User: The target is the phosphocarrier protein HPr from Clostridia.

Target sequence: MVSKVVKVVNAEGLHMRPAGIVAKAAKDHPECEIMMKANGKDIKAKAVMQIMAAGIKKDTEVEIIVTGENEQAVLDEFVKMFEDGFGE

Starting minibinder sequence: GDREIAREARRLLAEVDRIVRELEPLVRYLKPKREARKIRAARRTLVRILARAKSIRAPRSLRQRPADIVLIVSLAMDRLDEALERFARQ

Backbone model:
Amino acid sequence: MVSKVVKVVNAEGLHMRPAGIVAKAAKDHPECEIMMKANGKDIKAKAVMQIMAAGIKKDTEVEIIVTGENEQAVLDEFVKMFEDGFGE
Amino acid sequence: GDREIAREARRLLAEVDRIVRELEPLVRYLKPKREARKIRAARRTLVRILARAKSIRAPRSLRQRPADIVLIVSLAMDRLDEALERFARQ
């Protein structure tokens, strides 16, 4: 199990587009459990509705927690997505 | 025209957002069979929204929002189907 805290840089937070990108990327790693902790909530990264309902705004700290095969590489992928602002 | 396309996409996006907020606790904290009825009704609404979003013919500069709606609705429907399958096995 590996984890890292990232800060959301997107002006509108993890709104519909970033939420969909996170959920799709998480579904592409079926051998990993990918969790996020933000705003006092435990969020399954594969569950787009949980991401959207969490109210994750700009500057929110999100702890990304990955457990499974290649967990460090998967964590690094997600950290980069957050740091890049999901192409926004 | 382009204003109508943008307005339609905003309306659909707002409807998806409302539906997602209403459904998330039901799917997350699933209880008795009566919650399955609400989930099925919302799924029917999402099917309509998906069809509408796919039918929007937009120039390249306006395609992003309909595409985002299609992605989100598809992902949300998958989660609803998983929840409904759990109900059927109980």

Model: All structures and binding effects here are computed predictions, not experimental measurements.

User: The first trial is D68Q, in the binder's third helix. What happens?

Model: This mutation is predicted to impair binding. Binder Asp68 lies against target Arg17 and forms a salt bridge with it, which neutral glutamine cannot do. However, the variant cannot be placed reliably on the target, so the cause is uncertain. The starting design stays.

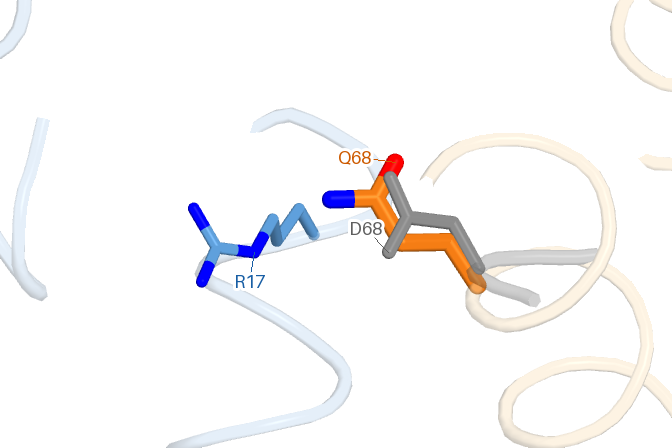
D68Q laid onto the earlier design's pose near target Arg17, with the old side chain gray, the new one orange and the target residue blue. Here and below, any dashes link polar atoms that lie close in one sampled model; the text goes by what most predictions agree on, which may be fewer bonds.

User: What about V27I, in the first helix?

Model: V27I is also predicted to impair binding, and it is dropped. Binder Val27 touches target Met49. There may be little room for a larger side chain, but no dependable bound arrangement emerges to show where isoleucine would sit.

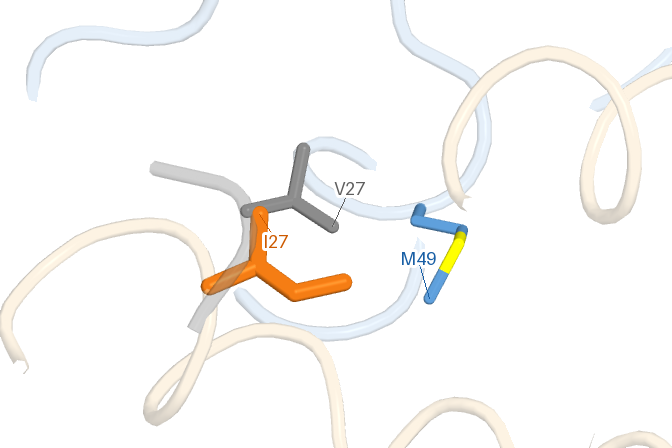
V27I beside target Met49.

User: How does R79D, in the third helix, fare?

Model: It is predicted to improve binding greatly and becomes the best design so far. Binder Arg79 touches target Ala47. Aspartate keeps that contact, adds one with target Met49, and hydrogen bonds to the backbone of Val48 and Met49. Those residues begin a target helix, where exposed backbone NH groups and a partial positive charge probably suit a short carboxylate much better than arginine.

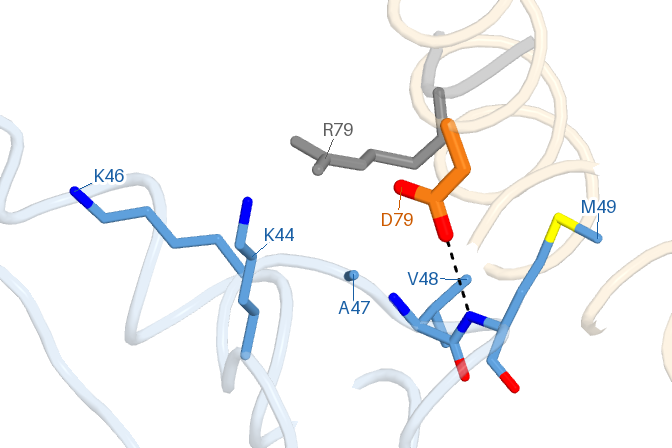
R79D with target Lys44, Lys46, Ala47, Val48 and Met49.

User: With Asp79 carried forward, what comes of pairing R28K, in the first helix, with D79E?

Model: Together they are predicted to impair binding, so neither is kept. Binder Lys28 still touches target Gln50 but lacks arginine's hydrogen bonds to that residue and to the target's Asp42 backbone. Binder Glu79 retains the backbone bonds to target Val48 and Met49, though its extra methylene may make them harder to form comfortably. This trial cannot separate the two effects.

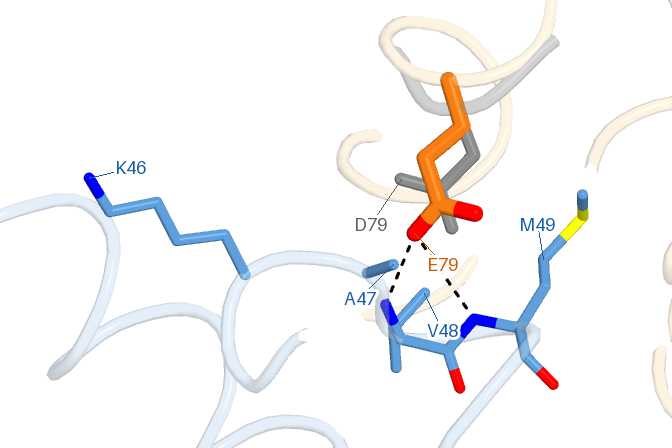
D79E with target Lys46, Ala47, Val48 and Met49.

User: And V20I in the first helix with I72W in the third?

Model: This pair is predicted to impair binding severely and is discarded. Binder Val20 reaches target Met49 and Met52, whereas Ile20 reaches only Met52. Binder Trp72 keeps isoleucine's contacts with target Met16 and Met52 and adds Val48. Both mutations add bulk over the same hydrophobic patch, so crowding is plausible, but either could be responsible.

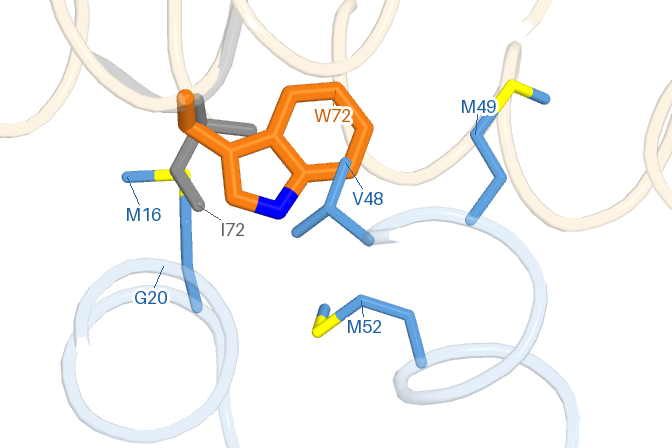
I72W among target Met16, Gly20, Val48, Met49 and Met52.

User: What does V27F do?

Model: It is predicted to impair binding by a wide margin, so valine stays. Binder Val27 only grazes target Met49 in the best design so far. In the variant, binder Phe27 and Leu23 both rest against it, but binder Glu24 loses target Met49 and Gln50, and binder Arg28 loses its bond to the target's Asp42 backbone. The ring may push its neighbors away, consistent with limited space for isoleucine too.

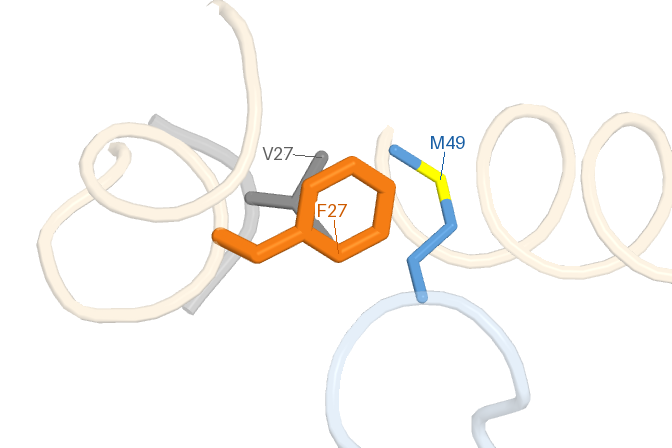
V27F next to target Met49.

User: How about V16Y, also in the first helix?

Model: Tyrosine here is predicted to impair binding and is not adopted. Binder Val16 brushes target Met16, while Tyr16 makes similarly faint contact with target Val48 and Met52. Binder Glu24 also loses touch with target Gln50. The large ring seems to disturb the fit without finding a snug site of its own.

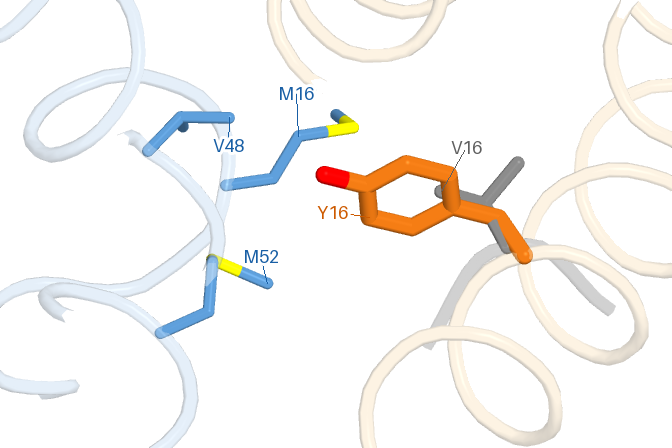
V16Y with target Met16, Val48 and Met52.

User: What follows from L13Q, in the first helix, together with I72V?

Model: The combination is predicted to improve binding, and both mutations join Asp79 in the best design so far. Binder Gln13 touches target Met16, as leucine does. Binder Val72 keeps target Met16 and Met52 and gains Val48 despite being smaller than isoleucine. A compact side chain may let the helix settle closer, but neither mutation can be credited alone.

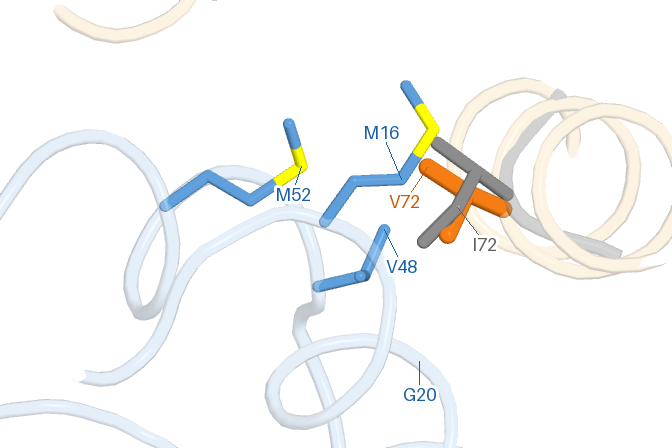
I72V among target Met16, Gly20, Val48 and Met52.

User: What is the effect of E24V, in the first helix?

Model: E24V is predicted to impair binding, so glutamate remains. Binder Glu24 spans target Met49, Gln50 and Ala53. Valine keeps Met49 and Ala53 but misses Gln50, and binder Arg28 stops resting against Gln50 as well. A longer, polar side chain probably suits this boundary between hydrophobic and polar surface.

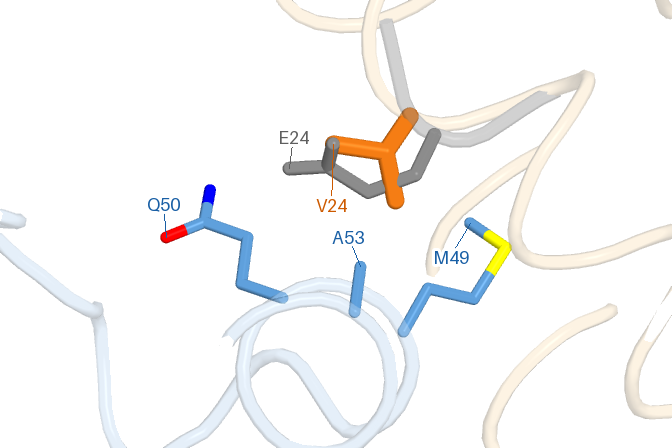
E24V with target Met49, Gln50 and Ala53.

User: And P32S, in a binder loop?

Model: Serine is predicted to improve binding and is carried into the best design so far. Neither proline nor serine makes lasting contact with the target, so direct contacts do not explain the result. Binder Val27 does gain contact with target Met49, perhaps because a more flexible loop lets the first helix adjust.

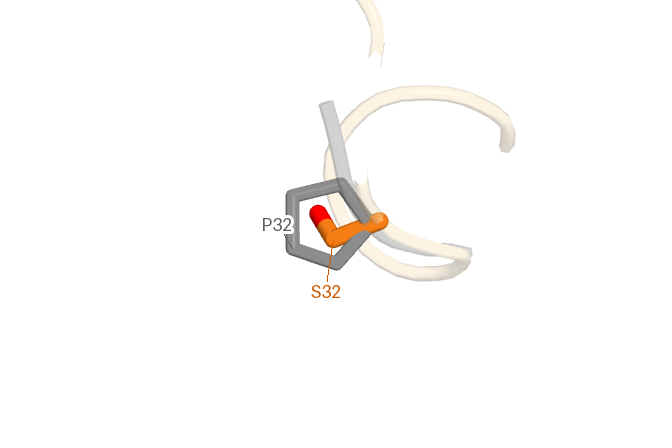
P32S, with no target residue near enough to be drawn.

User: How does L75Q, in the third helix, compare?

Model: It is predicted to impair binding and is set aside. Binder Leu75 lies against target Gly20, Lys24, Lys27 and Val48. Glutamine keeps Gly20 and Val48, adds target Ala23 and hydrogen bonds to the Gly20 backbone, but loses both lysines. The new bond apparently does not repay the lost packing and the cost of taking an amide out of water.

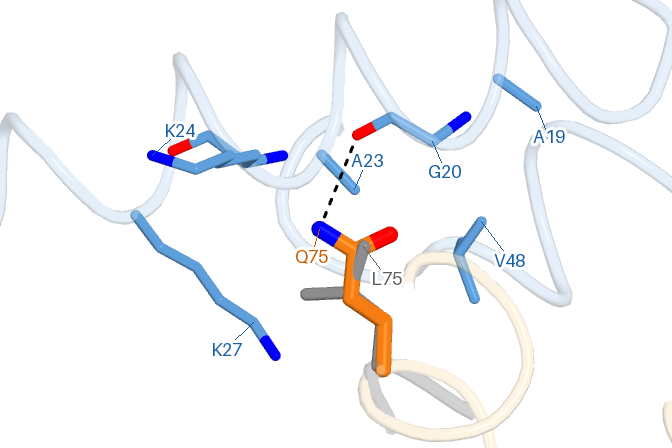
L75Q with target Gly20, Ala23, Lys24, Lys27 and Val48.

User: What about R28K by itself?

Model: Predicted binding is about the same, and arginine stays. Binder Arg28 bonds to the target's Asp42 backbone and touches Gln50, while lysine merely skims Asp42. Those arginine contacts therefore seem dispensable. This points toward D79E as the cause of the earlier pair's setback, although the surrounding design has since changed.

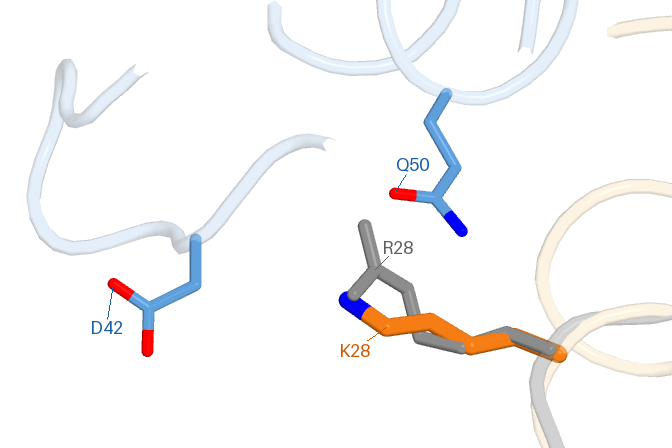
R28K near target Asp42 and Gln50.

User: What happens with D68Y?

Model: The mutation is predicted to leave binding essentially unchanged and is not kept. Binder Asp68 now touches target Met16 and Arg17 without the salt bridge of the starting design. Tyrosine touches the same residues, suggesting that this position has room for a ring.

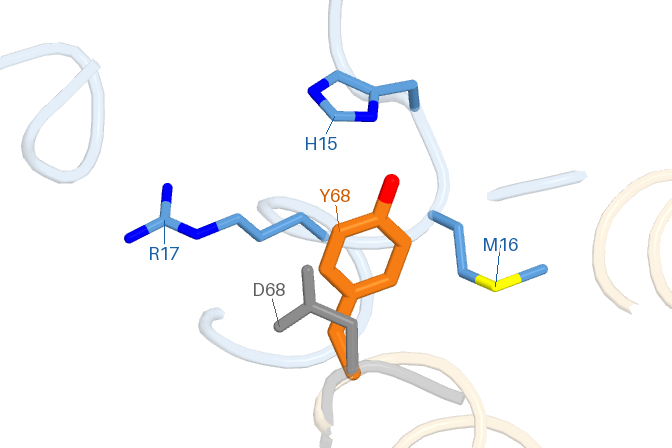
D68Y with target His15, Met16 and Arg17.

User: And Q64D, in the third helix?

Model: No clear change in binding is predicted, so glutamine remains. Binder Gln64 rests against target Arg17, and aspartate forms a salt bridge with it instead. The attraction may be offset by the cost of stripping water from both charges.

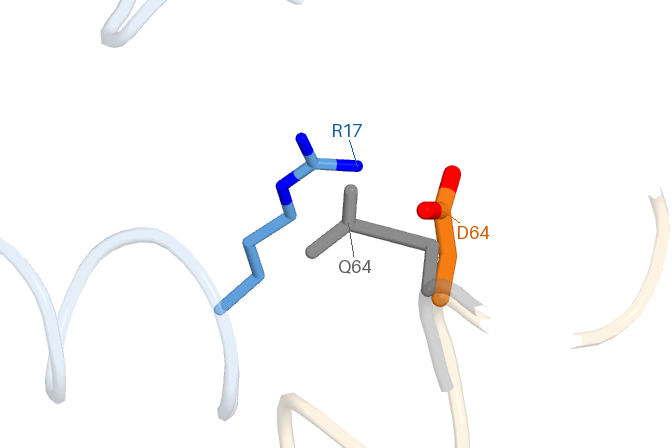
Q64D beside target Arg17.

User: How does D68N turn out?

Model: Binding is predicted to hold steady, and the best design so far keeps aspartate. Binder Asn68 preserves the contacts with target Met16 and Arg17. As with tyrosine, a negative charge appears unnecessary here. The D68Q result may be particular to glutamine or to the starting design.

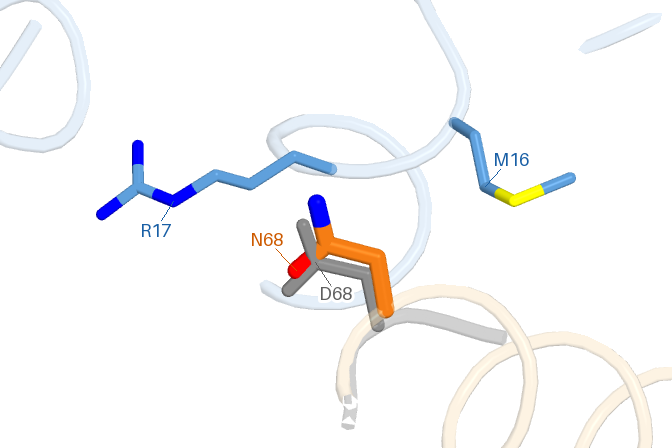
D68N with target Met16 and Arg17.

User: What does V72Y do?

Model: It is predicted to impair binding, so valine stays. Binder Tyr72 touches target Met16, Val48 and Met52, just as valine does. Around it, binder Ile69 gains target Met16 while binder Val20 loses target Met52. The ring probably displaces neighboring packing, which would also fit the tryptophan-containing pair.

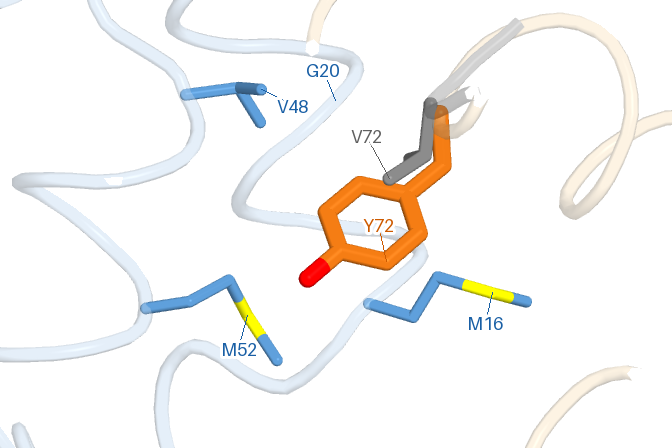
V72Y among target Met16, Gly20, Val48 and Met52.

User: Which design is best overall?

Model: The one carrying L13Q, P32S, I72V and R79D. It is predicted to bind far better than the starting design, and its interface is modelled with confidence.

Final sequence: GDREIAREARRLQAEVDRIVRELEPLVRYLKSKREARKIRAARRTLVRILARAKSIRAPRSLRQRPADIVLVVSLAMDDLDEALERFARQ

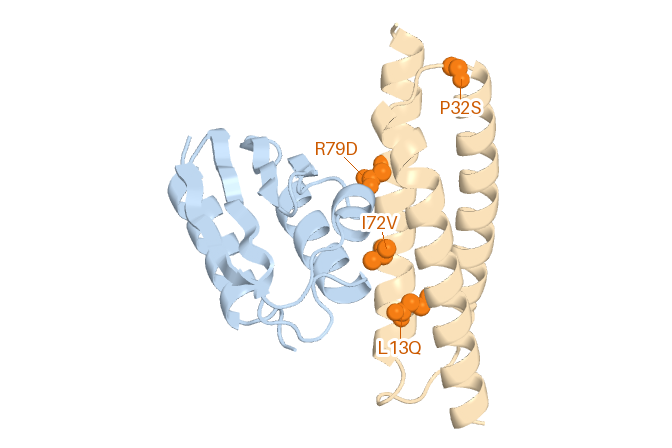
The final complex, with the target pale blue, the binder pale orange and the side chains changed by L13Q, P32S, I72V and R79D as orange spheres.

User: What does this target want from a binder?

Model: The predictions most clearly favor aspartate at binder position 79, accepting hydrogen bonds from the backbone of target Val48 and Met49. Arginine does much worse there, and glutamate is probably a poorer fit too.

Over the target's hydrophobic patch of Met16, Val48, Met49 and Met52, they favor compact nonpolar side chains: binder Val16, Val20, Val27 and Val72, accompanied by Ala76 and Leu80. Binder position 75 does better with leucine than glutamine, position 24 with glutamate than valine, and loop position 32 with serine than proline. Binder Gln13 also touches the patch, though its own contribution is unresolved.

Binder positions 28, 64 and 68 tolerate the substitutions tried in the final design, and the salt bridge from binder Asp78 to target Lys27 is untested. The predictions argue against aromatic rings at binder positions 16, 27 and 72, against even isoleucine at 27, and against assuming that an added hydrogen bond or salt bridge will help.